Q: The target is a DUF1878 family protein from Halobacillus.

Target sequence: MSKIEGLKGKEFHLKLLLQIDEMSQYPFTKLVVEHGLSEKEYEQTIELVKELYYTYLEELGEGYIHQEHLLFHFAGMLNYKLPVEKTFIAMYEEQIYPGLMAKFIEWTTYKR

Starting minibinder: MSVEELFEEVEKNITTEYERKVYKMSKKNFKEFIEEMKERGEGPEEIEYIKRGYKGNLRIILRVLKRKKRRARQ

Backbone model:
């Protein structure tokens, strides 16, 4: 009982911190907190994107034109607590591998 | 569509071994994640929340795969 109430109290305090204007600069961090990622889950998410980013650069250097398989990989392997589209938009806005994230945004946006 | 039905639709649109390996791993990991939630005693509402979010992820994958297939035919 008291341990559960303590956790609810911490959740409320986190929500207050998330509403501070400066947190608008950290939308991916906000998602991590809001969705309750552990430190290990966070590190695994960053590692996933890092590996995809290096693959992205390597394929560009080799002349690949179509790299949407990277988005497939991201979407399939991303922690199930995180919604794919909100996550890559948030990572772009927080400047976490923004070159790759911009491509994910491009590939999911409607085109004529 | 259910998560299971969306996985089936994704599988129908896979064309490379790379995509198949990612698909198999993703499906396995999703099932394990759901089972771990059940083992922790998480209720059906929490499980459904995760499933609903993952359906969105699968719809994104499916859109990308179908677009890729249409381009390859041109």
């Amino acid at each position: 009982m008291s341990k559960i109430e303590g956790l609810k109290g911490k959740e409320f305090h986190l929500k207050l911190l998330l509403q501070i204007d400066e947190m608008s600069q950290y939308p991916f961090t906000k998602l991590v907190v809001e969705h309750g990622l552990s430190e290990k889950e966070y590190e695994q998410t960053i590692e996933l994107v890092k590996e995809l980013y290096y693959t992205y650069l390597e394929e560009l250097g080799e002349g690949y034109i179509h790299q949407e398989h990277l988005l497939f990989h991201f979407a399939g392997m991303l922690n199930y607590k995180l919604p794919v589209e909100k996550t890559f938009i948030a990572m772009y806005e927080e400047q976490i591998y923004p070159g790759l994230m911009a491509k994910f945004i491009e590939w999911t946006t409607y085109k004529r | 569509m259910s998560v299971e039905e969306l996985f089936e639709e994704v599988e129908k649109n896979i064309t490379t071994e790379y995509e198949r390996k990612v698909y198999k791993m993703s499906k396995k990991n999703f099932k394990e994640f759901i089972e771990e939630m059940k083992e922790r005693g998480e209720g059906p509402e929490e499980i459904e929340y995760i499933k609903r979010g993952y359906k969105g992820n699968l719809r994104i994958i499916l859109r990308v795969l179908k677009r890729k297939k249409r381009r390859a035919r041109q």

A: All the structures and binding outcomes here come from computation, not measurement.

Q: After E19I, does the binder attach to the target better than before?

A: No, it is predicted to attach less well, so the starting design remains the current lead. Ile19, in the binder's second helix, rests against target Phe72 as Glu19 did. However, the binder shifts, gaining contacts near its N-terminus and losing some with target Gly76 and Tyr80.

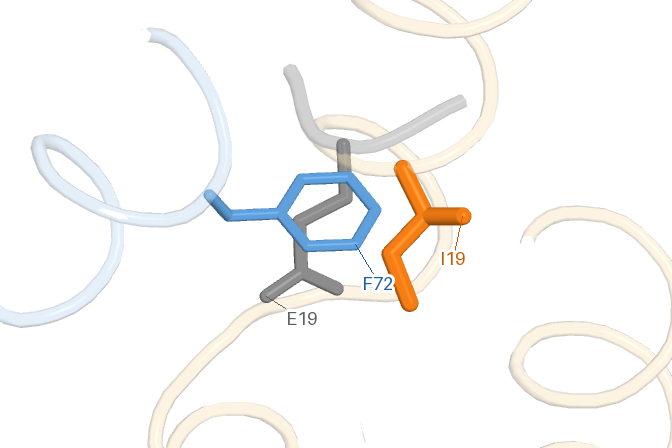
E19I beside target Phe72, with the old side chain gray, the new one orange and target residues blue. Throughout, dashed lines are the polar contacts of just the one model drawn; some don't hold up in repeat predictions, and the text doesn't count them.

Q: Would the S26E design bind better or worse than the current lead?

A: Far worse, by prediction. Binder Ser26, in helix 2, sits against target Gly76 and hydrogen-bonds to its backbone. With glutamate, no reliable bound arrangement emerges, perhaps because a negative charge is poorly accommodated so near that backbone.

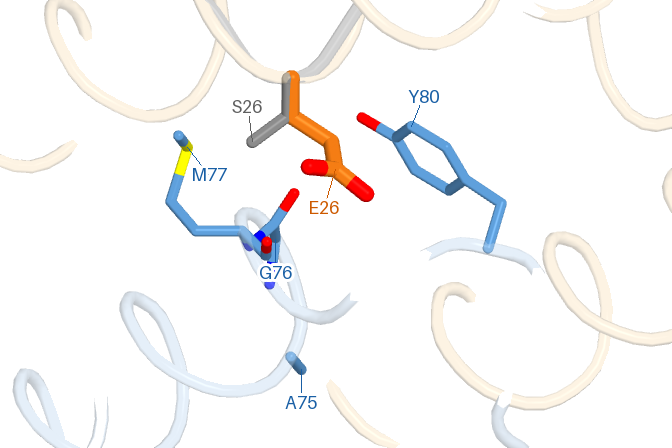
S26E overlaid on the earlier design's pose, near target Gly76, Met77 and Tyr80.

Q: Tell me if R67M compromises binding.

A: It doesn't; predicted binding strengthens, and this design becomes the current lead. In binder helix 3, Arg67's hydrogen bond to the backbone of target Trp107 gives way to methionine packing against target Glu68. Binder Ile60 also reaches target Leu71, while binder Asn57 loses its bond to the target's Val84 backbone. The added packing may outweigh the lost bonds.

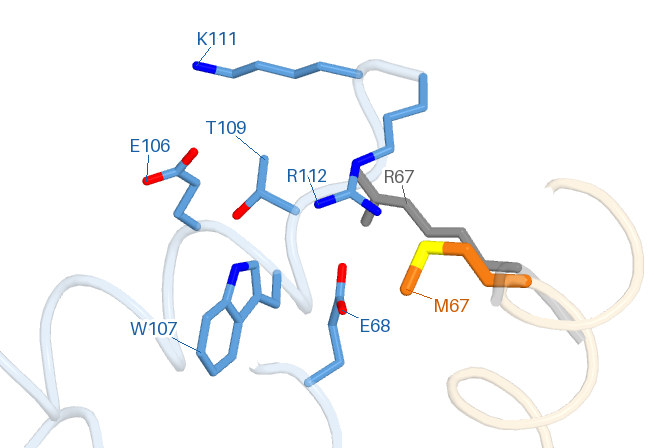
R67M with target Glu68 and Trp107.

Q: How would you characterise the impact of R71Q on the bound state?

A: The modelled complex is greatly destabilised. Binder Arg71, in helix 3, lies against target His66 and forms a salt bridge with Glu68. Neutral glutamine only grazes them and cannot replace the charge pairing.

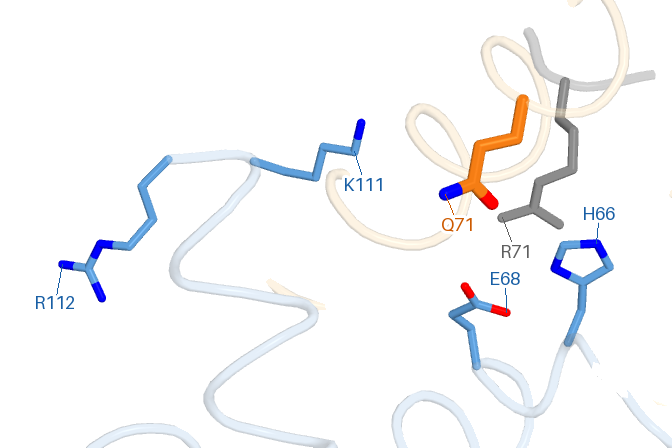
R71Q with target His66 and Glu68.

Q: True or false: Y18N strengthens binding.

A: False; predicted binding gets much weaker. Tyr18, in binder helix 2, packs against target His69 and His73 and hydrogen-bonds to the latter. Asparagine makes no lasting contact, probably because it lacks the ring's reach and surface.

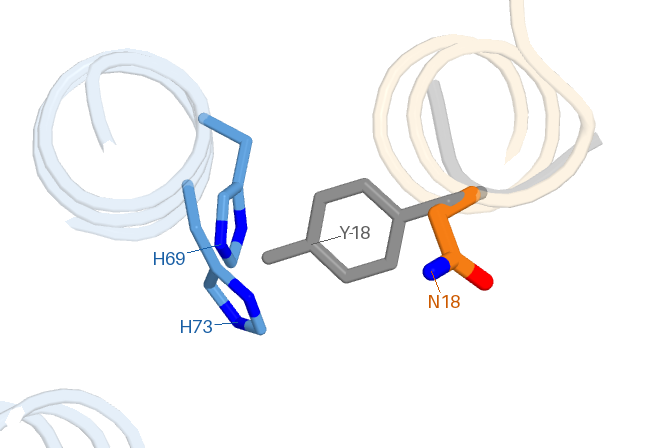
Y18N with target His69 and His73.

Q: For R71K, in which direction does binding move, if any?

A: Downward, in the prediction. Lysine keeps the salt bridge to target Glu68 but loses the contact with His66. This suggests that arginine's flat guanidinium group contributes packing as well as charge.

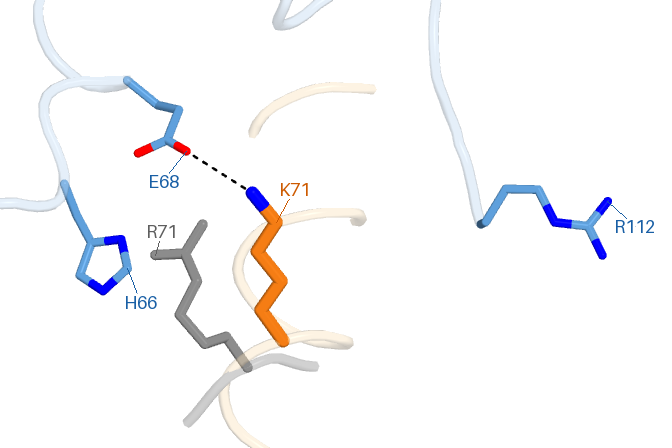
R71K beside target His66 and Glu68.

Q: Does the binder attach better after R71E?

A: No, it is expected to attach far less well. The mutation replaces the salt bridge with a negative charge close to target Glu68, which probably repels it. Packing against target His66 disappears too.

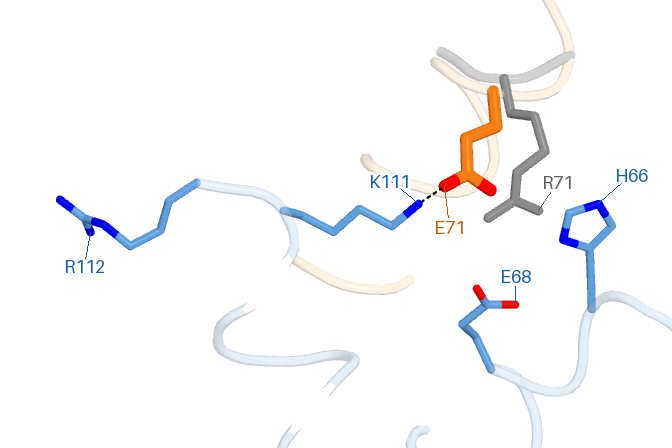
R71E near target His66 and Glu68.

Q: Would N57I bind better or worse than the current lead?

A: Far worse, as computed. Asn57, in binder helix 3, hydrogen-bonds to the backbone of target Ala75 and touches Val84. The isoleucine design cannot be placed on the target with confidence, plausibly because its branched, nonpolar side chain cannot make that bond.

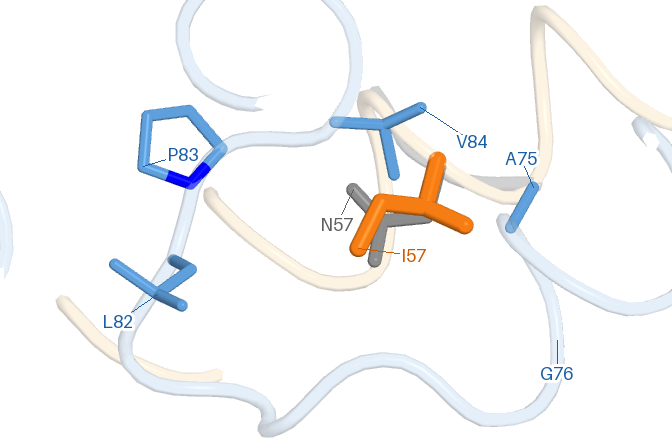
N57I overlaid on the earlier design's pose, near target Ala75, Leu82 and Val84.

Q: Does N57H compromise binding?

A: No, it greatly strengthens predicted binding, and it joins R67M in the current lead. His57 keeps the bond to target Ala75, adds one to the Leu82 backbone, and nestles against Leu78, Tyr80 and Val84. Its ring seems to suit this site by offering two polar nitrogens and a flat packing face. Binder Met67 also gains contact with target Trp107.

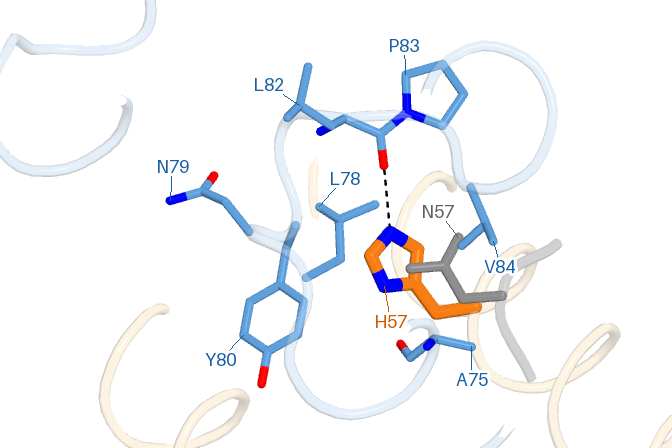
N57H among target Ala75, Leu78, Tyr80, Leu82 and Val84.

Q: What does I60V do to the bound state?

A: Its predicted stability is about the same, so the mutation is not kept. Ile60, in binder helix 3, contacts target Leu71, Ala75, Val84 and Glu85. The smaller valine loses only Glu85, apparently preserving the hydrophobic packing that matters.

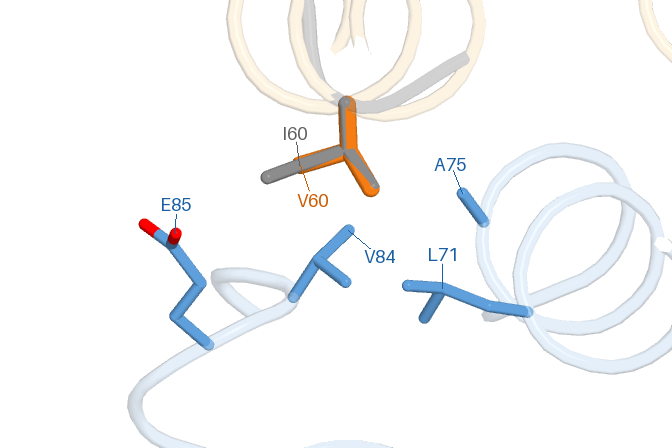
I60V with target Leu71, Ala75, Val84 and Glu85.

Q: True or false: F33Y strengthens binding.

A: False; computed binding is essentially unchanged, and Phe33 stays in binder helix 2. Either ring leans on target Tyr80, and tyrosine adds a hydrogen bond to target Glu41. Losses elsewhere, including binder Asn29's contact with target Tyr80, may offset the gain.

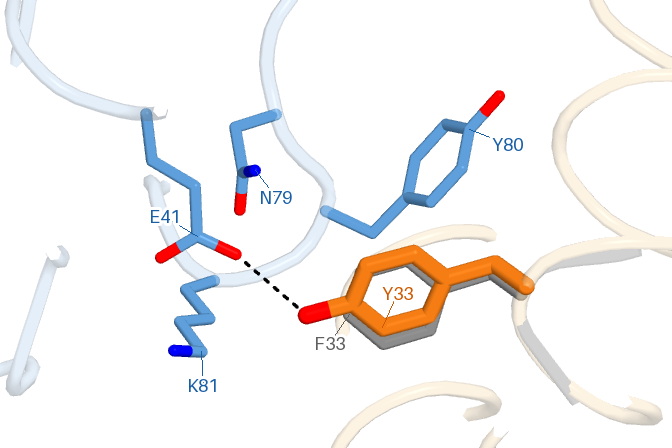
F33Y with target Glu41 and Tyr80.

Q: Which way, if any, does L65F move binding?

A: Neither way appreciably, by prediction, so Leu65 stays. Both side chains meet target Phe72 from binder helix 3, and the aromatic ring finds no additional partner. Elsewhere, the binder gains a bond to target Gly76 but loses some contact with Tyr80.

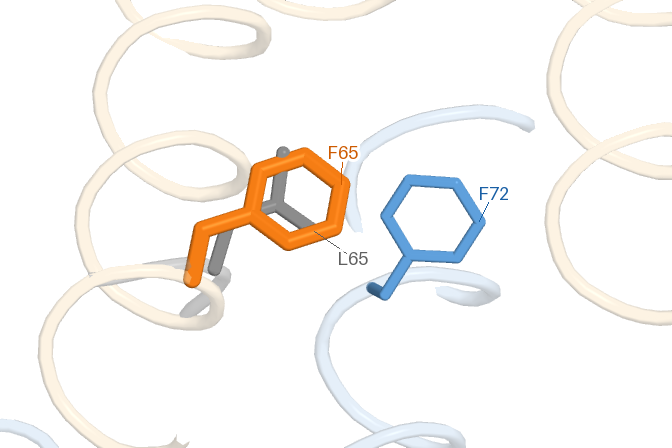
L65F beside target Phe72.

Q: After Y23R, does the binder attach better?

A: No, it is predicted to attach far less well. Both residues, in binder helix 2, merely brush target Phe72, so direct contacts don't explain the drop. Binder Ile60, Arg63 and Met67 lose contacts with target Leu71, Thr108 and Glu68, respectively, hinting at an indirect effect on how helix 3 sits.

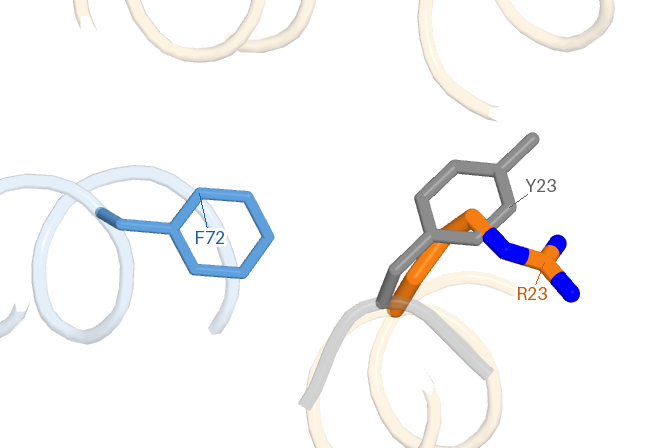
Y23R near target Phe72.

Q: Would E19Q bind better or worse than the current lead?

A: Worse, as modelled. Glutamine still touches target Phe72, but binder Met67 loses contact with target Glu68 and Trp107. Since isoleucine also falls short here, glutamate's charge may help position the binder, though no target contact shows how.

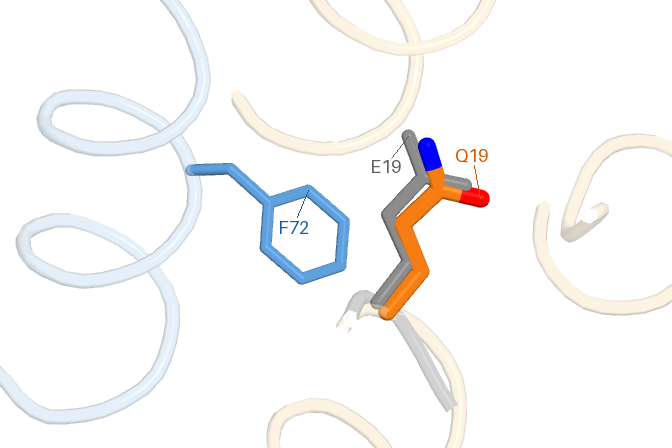
E19Q beside target Phe72.

Q: Tell me if G53D compromises binding.

A: No, predicted binding stays about the same, and the current lead stands. Gly53, in binder helix 3, hardly reaches target Tyr80. Aspartate only skims the target from Tyr80 to Pro83, so it seems to have little to gain or disturb.

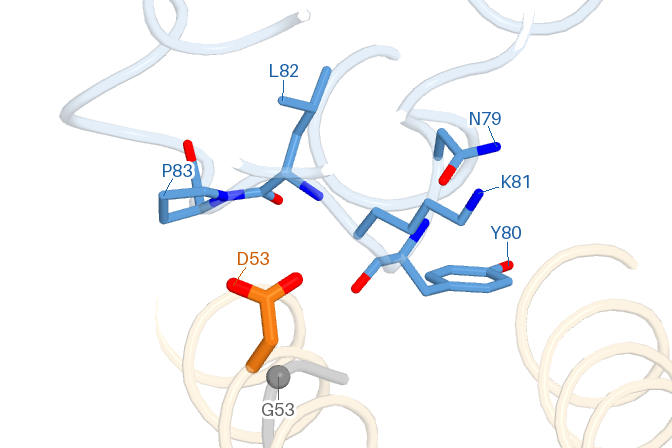
G53D near target Tyr80, Lys81, Leu82 and Pro83.

Q: How does S26I affect the bound state?

A: Its computed stability is essentially unaltered, and Ser26 is retained. Isoleucine stays against target Gly76 but gives up the hydrogen bonds to Gly76 and Tyr80. Other contacts rearrange, and gains such as binder Tyr49 meeting target Tyr80 may compensate. Size alone therefore seems unlikely to explain the glutamate result.

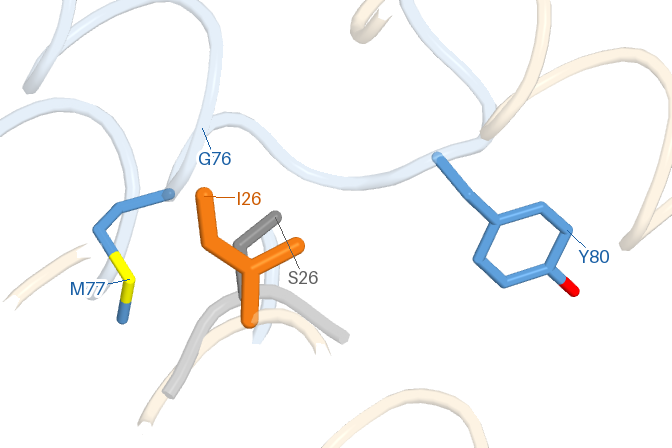
S26I with target Gly76, Met77 and Tyr80.

Q: True or false: S26D strengthens binding.

A: False; predicted binding gets far weaker. Where serine bonds to the backbone of target Gly76, aspartate leaves the binder without a dependable placement. Both acidic residues fare badly here while isoleucine is tolerated, which points to negative charge as the likely problem.

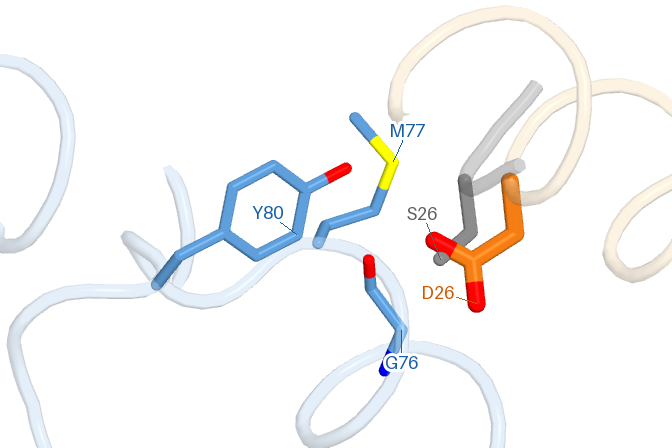
S26D overlaid on the earlier design's pose, near target Gly76, Met77 and Tyr80.

Q: Which design is best overall?

A: R67M/N57H, which has a confidently modelled interface and is predicted to bind far better than the starting design.

Its sequence: MSVEELFEEVEKNITTEYERKVYKMSKKNFKEFIEEMKERGEGPEEIEYIKRGYKGHLRIILRVLKMKKRRARQ

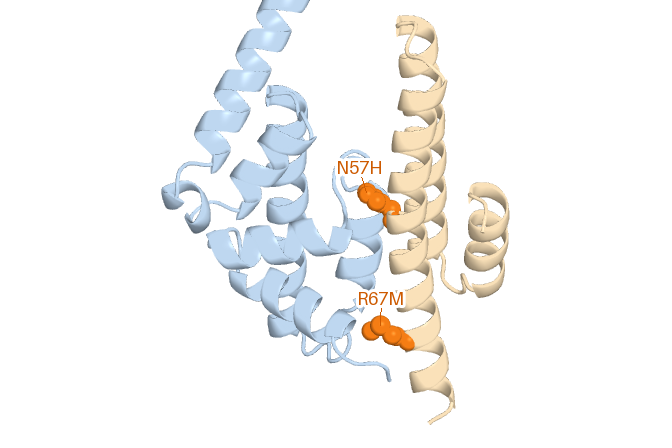
The whole final complex, with the target pale blue, the binder pale orange and the R67M/N57H side chains as orange spheres.

Q: What does this target want from a binder?

A: In binder helix 3, the predictions favor histidine at 57, where it both hydrogen-bonds to the target backbone at Ala75 and Leu82 and packs against nearby side chains. They favor methionine over arginine at 67, and arginine at 71, pairing with target Glu68 while touching His66. Hydrophobic binder residues at 60, 61, 64 and 65 cover the target's patch of Leu71, Phe72, Ala75 and Val84, with valine tolerated at 60 and phenylalanine at 65.

In binder helix 2, they favor Tyr18 against target His69 and His73, Glu19 beside target Phe72, and Tyr23 despite its scant direct contact. Binder Phe30 and Phe33, with Tyr54 from helix 3, supply aromatic packing around target Tyr80, and either serine or isoleucine serves at 26.

The binder changes to avoid are acidic residues at 26, isoleucine at 57, asparagine at 18, arginine at 23, isoleucine or glutamine at 19, and glutamate, glutamine or even lysine at 71.